Substitutions in a minibinder against an ArnR1-like winged helix-turn-helix protein

The target is an ArnR1-like winged helix-turn-helix domain-containing protein from a candidate division NC10 bacterium.

Target sequence: MGDLLSDARQLRQKLHRLEVLLEIEKGPPTPGWLAGKSPADVERPAAIKRLLDTGLIEPAPAPQHYRVTPDGWEFLQTLRARVGGSGGLDWTRVDEIDFTKL

Starting binder sequence: PSVPEYIRQAARESADILREAAENPGMDPLTVFLQDMMVIVNDTIAALEELIREEEEEQEQNQ

Predicted structure:
């Protein structure tokens, strides 16, 4: 039971980091994303740090503050191809497409 | 570490919706995937946390 909860929380972290990456890709964040939408949204700074550490984003001048790197763009394109494929998403291969960078 | 199987199954059920969304020019399938998966994962976490809380309360009452 605890292992399942830990795995689910880890997946949630990765999904949140992907959410932040997509927001950065779109350009300056909306006020809702900057302020966090949950009372405990201290995870946004940690997500940004992780994305910086793994090379998916880099610093940029205000108002963007960050931008997606060429590696981050390639990561998103690969993931979009997997998600939008005609055969559906193959979750056994999702771990192989470098989710470790999230 | 691998994604839990019940979450993988929920993601597979979402994949058909994502394919339909990708054929809709007004929607990014990755955004739809993320939204659907986040709901599923949050619901799963909440259910697991409740089960653990109930087990802890039962142990306290029995001890």
């Amino acid at each position: 039971m605890g292992d399942l909860l830990s795995d689910a929380r880890q997946l949630r972290q990765k999904l949140h980091r992907l959410e932040v990456l997509l927001e950065i890709e779109k350009g300056p964040p909306t006020p809702g994303w900057l302020a966090g939408k949950s009372p405990a949204d201290v995870e946004r700074p940690a997500a940004i740090k992780r994305l910086l550490d793994t090379g998916l984003i880099e610093p940029a001048p205000a108002p963007q503050h960050y931008r997606v790197t060429p590696d981050g763009w390639e990561f998103l394109q690969t993931l979009r191809a997997r998600v939008g494929g005609s055969g559906g998403l193959d979750w056994t291969r999702v771990d192989e497409i470098d989710f470790t960078k999230l | 570490p691998s994604v839990p199987e019940y979450i993988r199954q929920a993601a597979r059920e979402s994949a058909d919706i994502l394919r339909e969304a990708a054929e809709n020019p007004g929607m990014d399938p990755l955004t739809v995937f993320l939204q659907d998966m986040m709901v599923i994962v949050n619901d799963t976490i909440a259910a697991l946390e409740e089960l653990i809380r109930e087990e802890e309360e039962e142990q306290e009452q029995n001890q």

All structures and binding effects described here are model predictions, not experimental findings.

The first design changes the binder's Arg8 to Glu and Glu55 to Leu. The pair is predicted to be neutral for affinity, so the starting binder remains the parent. Reversing the charge at position 8, in the first helix, removes a salt bridge with target Asp95, which suggests that this bridge is dispensable. Position 55, in the second helix, only grazes target Met1 as Glu and finds no steady partner as Leu.

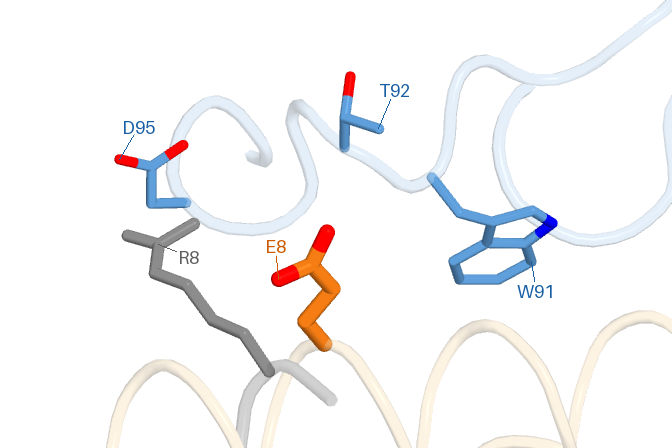
Arg8 to Glu near target Trp91, Thr92 and Asp95, with the old side chain gray, the new one orange and target residues blue. Dashes in these pictures mark polar contacts in a single prediction; a bond that most other predictions lack is treated as absent in the text.

The Leu18 to Trp, Ile45 to Tyr variant is predicted to underperform the parent. Trp18 adds contact with target Leu89. In the second helix, Ile45 lies against target Leu5, Ala8, Arg9 and Arg12. Tyr hydrogen-bonds to Arg9 but gives up Ala8 and Arg12, and the binder's Glu49 loses its salt bridge to Arg9. The ring may fit this site poorly, though either substitution could be responsible.

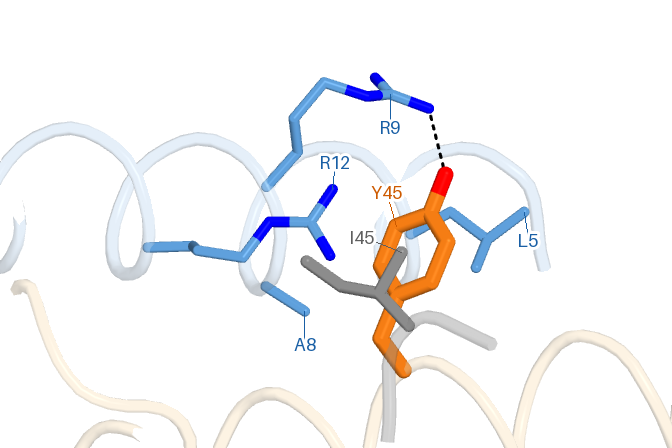
Ile45 to Tyr with target Leu5, Ala8, Arg9 and Arg12.

With Ala11 to Val and Glu55 to Asp, the binder is expected to bind about as tightly as the parent. Val11, in the first helix, keeps target Trp91 and also reaches Val94, but the binder's Met37 loses Trp91, perhaps offsetting the gain. Asp55 makes no lasting contact.

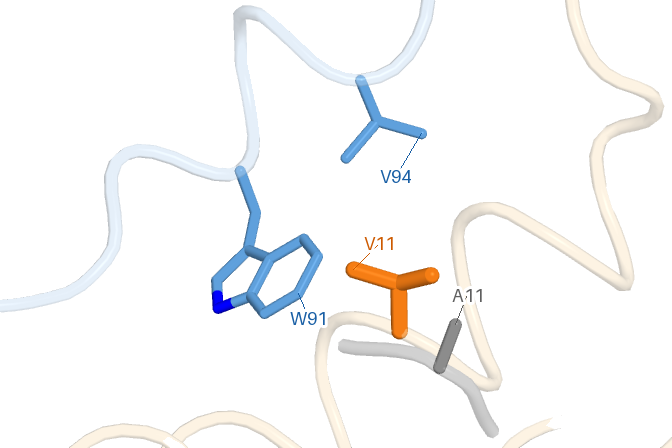
Ala11 to Val with target Trp91 and Val94.

Substituting Arg8 to Lys and Asp28 to Met sharply reduces predicted affinity. Salt bridges disappear from both positions, Arg8's with target Asp95 and Asp28's with target Arg80. Since losing the former was tolerated earlier, the likelier cause is the loss of Asp28, whose carboxylate may anchor the loop between the binder's helices.

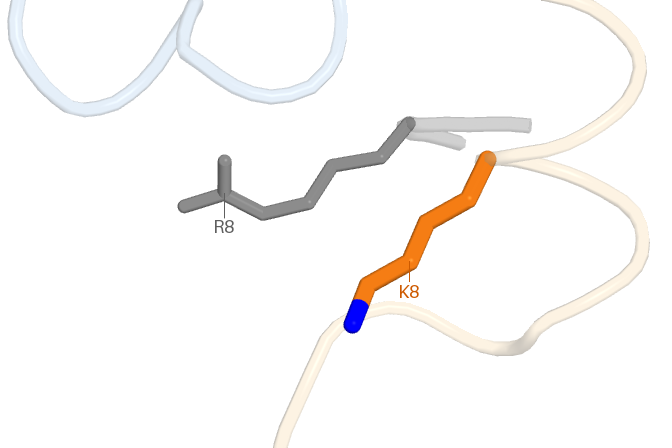
Arg8 to Lys, with the old binder laid onto the new pose and no target residue close enough to draw.

The modelled binding of the Val3 to Leu, Leu48 to Tyr variant parallels the parent's. Leu3 rests on target Leu11 as Val did. Tyr48 keeps target Leu4 and Leu5 and adds Met1, while the binder's Tyr6 and Ile7 lose contacts nearby. This end of the second helix seems to have room for a ring, without profiting from one.

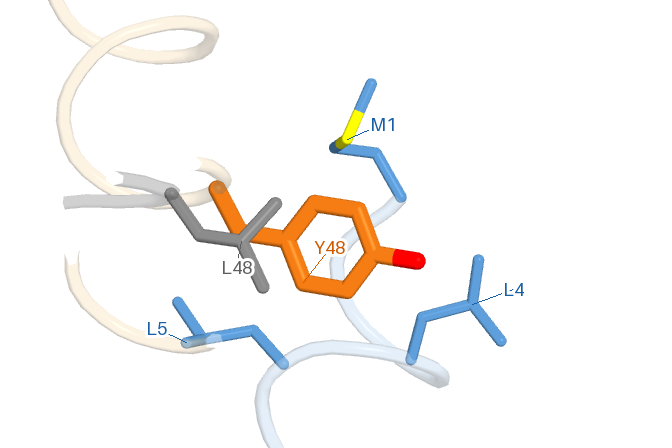
Leu48 to Tyr with target Met1, Leu4 and Leu5.

With Tyr6 to Phe and Ala11 to Leu, binding is expected to stay about the same. Position 6 lets go of target Leu4, while Leu11 extends from target Trp91 to Val94, as Val did. Again, a larger hydrophobic residue here brings no evident benefit.

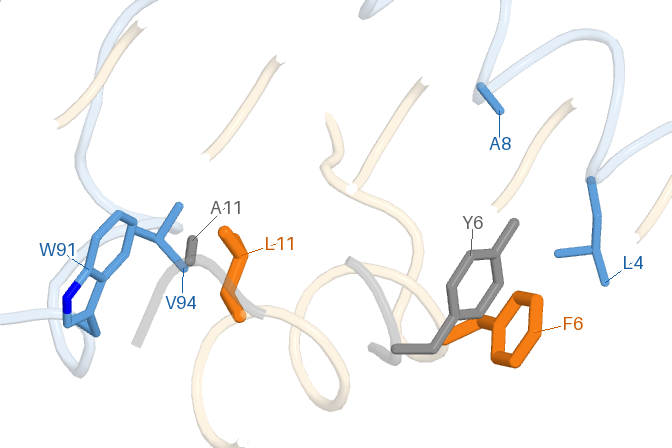
Ala11 to Leu and Tyr6 to Phe with target Leu4, Ala8, Trp91 and Val94.

The Leu18 to Arg and Leu48 to Met substitutions are together neutral for predicted affinity. Arg18 settles against target Trp91, where the parent's Leu has no steady contact. Met48 adds target Met1 to Leu4 and Leu5, supporting the idea that this patch accepts varied hydrophobic shapes.

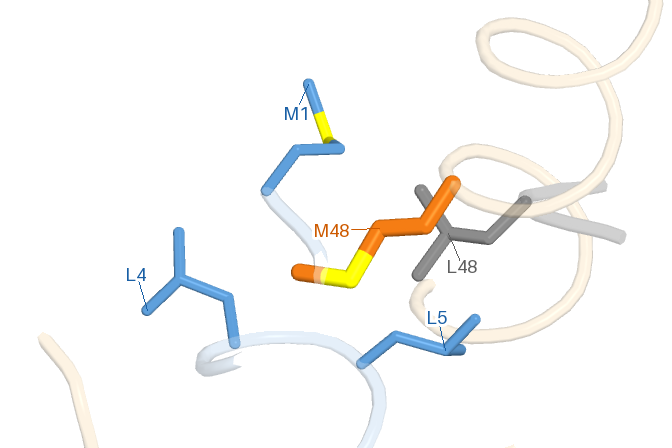
Leu48 to Met with target Met1, Leu4 and Leu5.

The Ser14 to Ala, Asp36 to Val variant is predicted to outperform the parent, and it becomes the new parent. Asp36, in the second helix, has no stable partner, whereas Val packs against target Trp91. A nonpolar side chain plausibly suits the indole ring better than a carboxylate does. Position 14 stays off the target, but Ala may stabilize the first helix, so the credit cannot be assigned. The gain comes even though the binder's Tyr6 and Ile7 lose their target contacts.

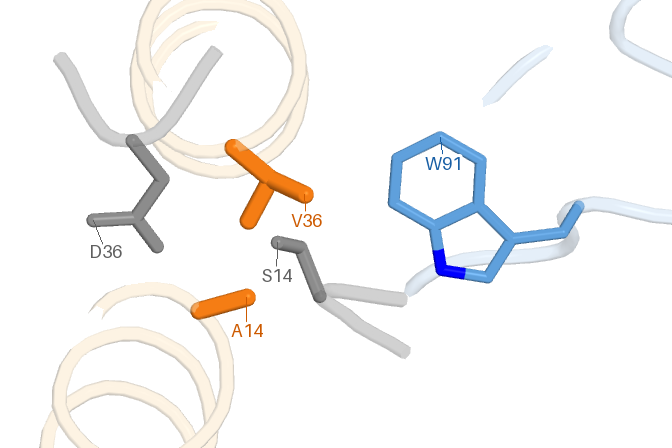
Asp36 to Val and Ser14 to Ala with target Trp91.

With Pro29 to Ser and Ile45 to Phe, the binder is expected to bind much less tightly. Pro29 starts the second helix against target Gly84, and Ser only brushes that area. Phe45 loses target Ala8, and the binder's Glu49 loses both target Leu5 and its salt bridge to Arg9. The resemblance to Tyr45 suggests that a ring disturbs this site, although losing the rigid proline may also matter.

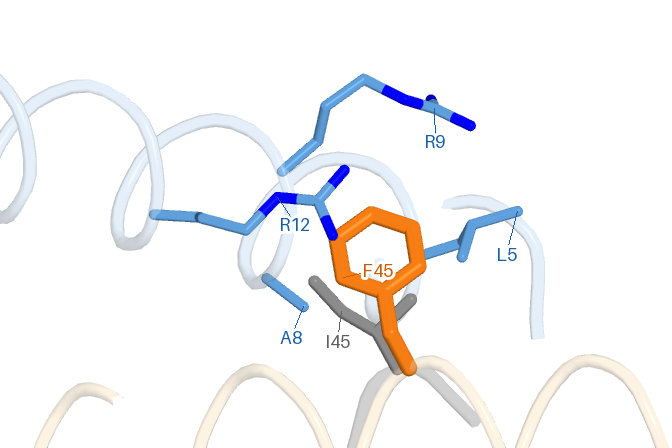
Ile45 to Phe with target Leu5, Ala8, Arg9 and Arg12.

Substituting Pro4 to Glu and Val41 to Thr leaves predicted affinity about level, and the parent stays. Position 4 is off the target before and after. In the middle of the second helix, Thr41 keeps target Leu11 and Arg12 but loses Leu15. Its branched shape resembles Val's, which may explain the tolerance.

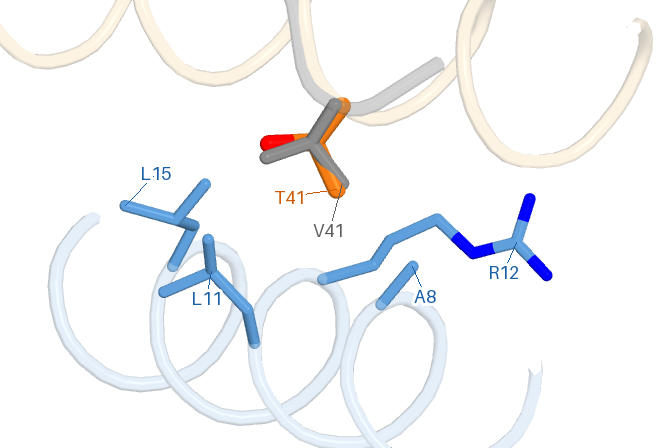
Val41 to Thr with target Ala8, Leu11, Arg12 and Leu15.

The Ile7 to Leu, Gln9 to Arg variant is predicted to match the parent's binding. Neither of these first-helix positions holds a steady target contact in either design, consistent with the unchanged outcome.

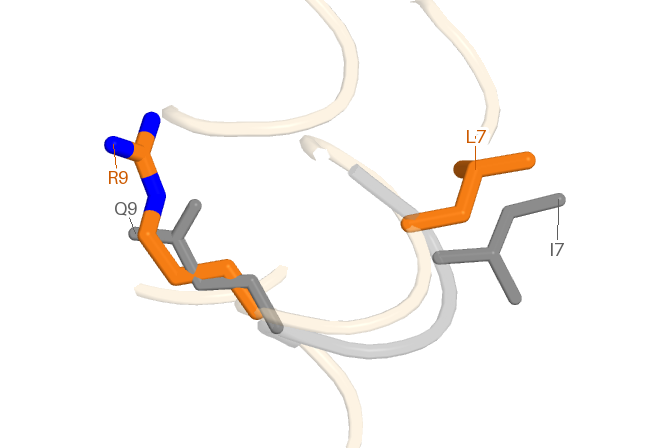
Ile7 to Leu and Gln9 to Arg, with no target residue close enough to draw.

With Leu30 to Met and Val32 to Tyr, weaker binding is expected. Early in the second helix, Leu30 nestles among target Leu22, Leu79, Arg80 and Val83. Met loses Val83, and the binder's Phe33 loses target Val94. Tyr32 gives up Val's light touch on target Leu89. Leucine's branched shape may fill this pocket better than an unbranched chain.

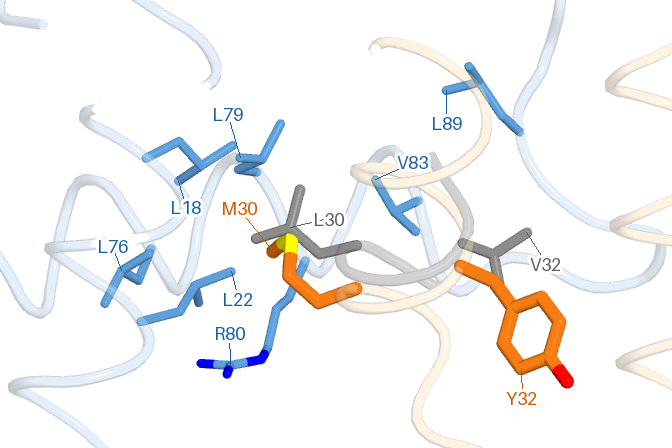
Leu30 to Met and Val32 to Tyr with target Leu18, Leu22, Leu76, Leu79, Arg80, Val83 and Leu89.

The Leu30 to Phe and Ile45 to Val substitutions greatly reduce predicted affinity. Phe30 keeps all of leucine's partners and adds target Leu18, so its contacts do not explain the drop, though the ring could strain the fit. The shorter Val45 no longer reaches target Leu5, and the binder's Asn42 loses its hydrogen bond to target Arg12. Position 45 may need isoleucine's length as well as its branching.

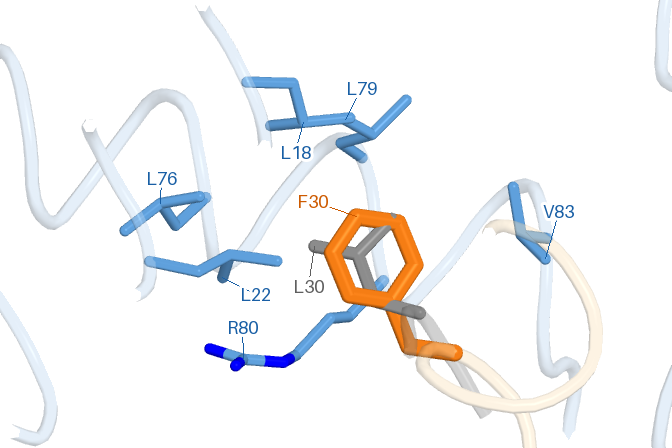
Leu30 to Phe with target Leu18, Leu22, Leu76, Leu79, Arg80 and Val83.

In modelled binding, the Leu30 to Gln, Val32 to Ile variant falls short of the parent. Ile32 packs on target Leu89, and Gln30 hydrogen-bonds to target Arg80 and the Leu76 backbone but loses Val83. The binder's Asp28 switches its salt bridge from target Arg80 to Lys26. The new polar contacts may not repay the cost of placing an amide in a largely hydrophobic pocket.

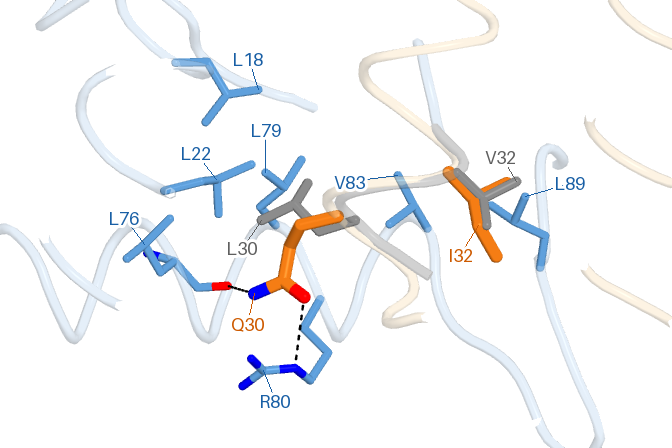
Leu30 to Gln and Val32 to Ile with target Leu18, Leu22, Leu76, Leu79, Arg80, Val83 and Leu89.

With Leu30 to Tyr and Leu34 to Phe, the binder is expected to bind far less tightly. In the parent, Leu34 sits a helical turn from Leu30, against target Leu15, Leu18 and Glu19. Adjacent rings could overcrowd this surface, but the complex is too uncertain for its contacts to be read.

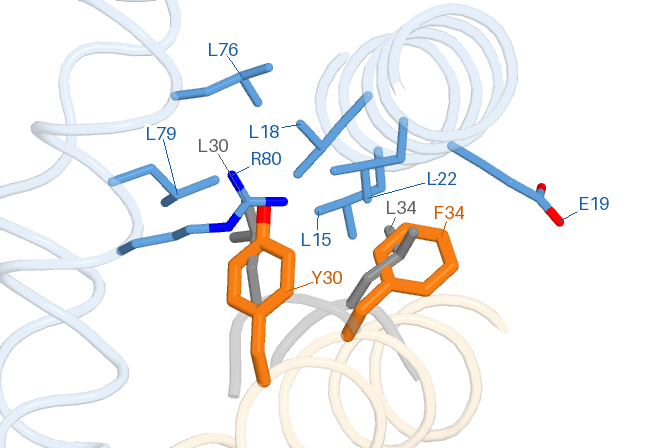
Leu30 to Tyr and Leu34 to Phe with target Leu15, Leu18, Glu19, Leu22, Leu76, Leu79 and Arg80.

Substituting Leu30 to Asn and Leu51 to Lys lowers predicted affinity. Lys51 still lies against target Met1. Asn30 hydrogen-bonds to the target backbone at Leu76 and Arg80 but loses Val83. The binder's Phe33 trades target Trp91 and Val94 for Leu79, and its Asp28 comes near the like-charged target Glu25. As with Gln, a polar residue at position 30 seems to unsettle its neighbors.

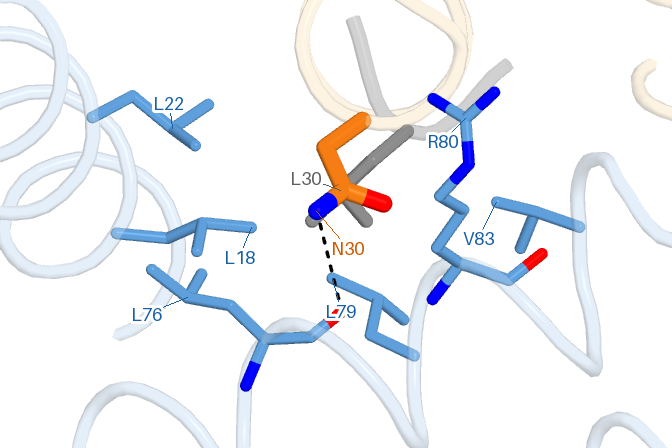
Leu30 to Asn with target Leu18, Leu22, Leu76, Leu79, Arg80 and Val83.

The Leu34 to Trp, Val41 to Glu variant is predicted to underperform the parent. Trp34 keeps leucine's partners and adds a hydrogen bond to the backbone of target Leu15. Glu41 loses target Arg12 and puts a charge against Leu11 and Leu15 without forming a salt bridge. That charge or the indole's bulk could account for the loss.

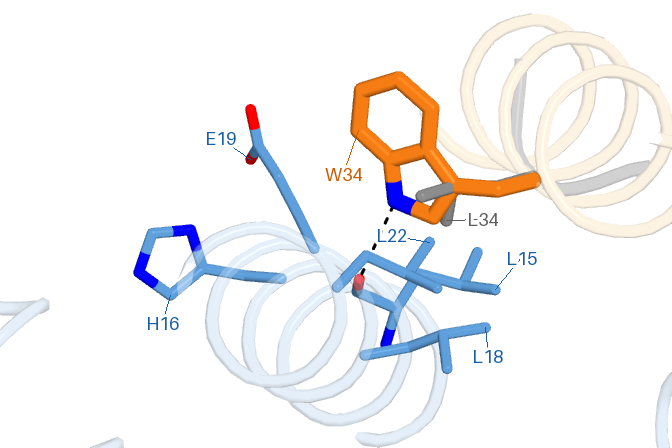
Leu34 to Trp with target Leu15, His16, Leu18, Glu19 and Leu22.

With Val41 to Thr and Asp43 to Asn, the binder is expected to bind more tightly, and both are carried forward. Thr41 again keeps target Leu11 and Arg12 and loses Leu15, while position 43 has no steady target contact either way. Because Thr41 was neutral alongside Glu4, removing the charge at position 43 may be what helps, but neither substitution is isolated and the contacts do not explain the gain.

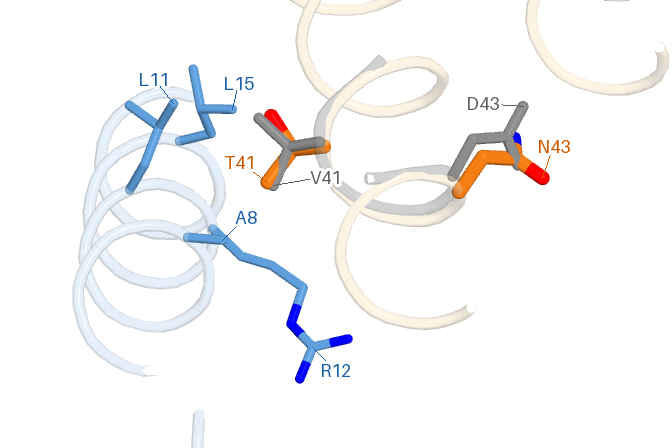
Val41 to Thr and Asp43 to Asn with target Ala8, Leu11, Arg12 and Leu15.

This last design is the best overall. It carries Ser14 to Ala, Asp36 to Val, Val41 to Thr and Asp43 to Asn, and is predicted to bind far better than the starting binder, with a confidently modelled interface.

Final binder sequence: PSVPEYIRQAAREAADILREAAENPGMDPLTVFLQVMMVITNNTIAALEELIREEEEEQEQNQ

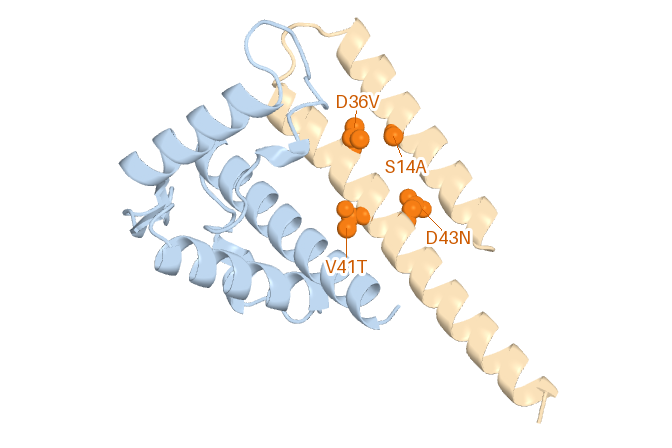
The whole final complex, with the target pale blue, the binder pale orange and side chains that differ from the start as orange spheres.

For this target, the predictions favor an interface carried by the binder's second helix, with mostly aliphatic side chains of the right size. They favor Leu30 in the pocket around target Leu22, Leu79 and Val83, Leu34 against target Leu15 and Leu18, and Ile45 between target Leu5 and Arg12. The binder's Phe33 and Val36 cover target Trp91, Met37 and Met38 meet target Leu15, and position 41 takes a small branched residue, Thr or Val. The polar contacts to preserve are Asp28 with target Arg80, Asn42 with target Arg12 and Glu49 with target Arg9. Position 48 and much of the first helix are more permissive.

Although every substitution was made as one of a pair, the predictions argue against rings at binder positions 30, 34 and 45, Met or polar residues at 30, a shorter side chain at 45, a negative charge at 41, and replacing Asp28 or Pro29. Extra contacts or hydrogen bonds alone are a poor guide to predicted affinity here.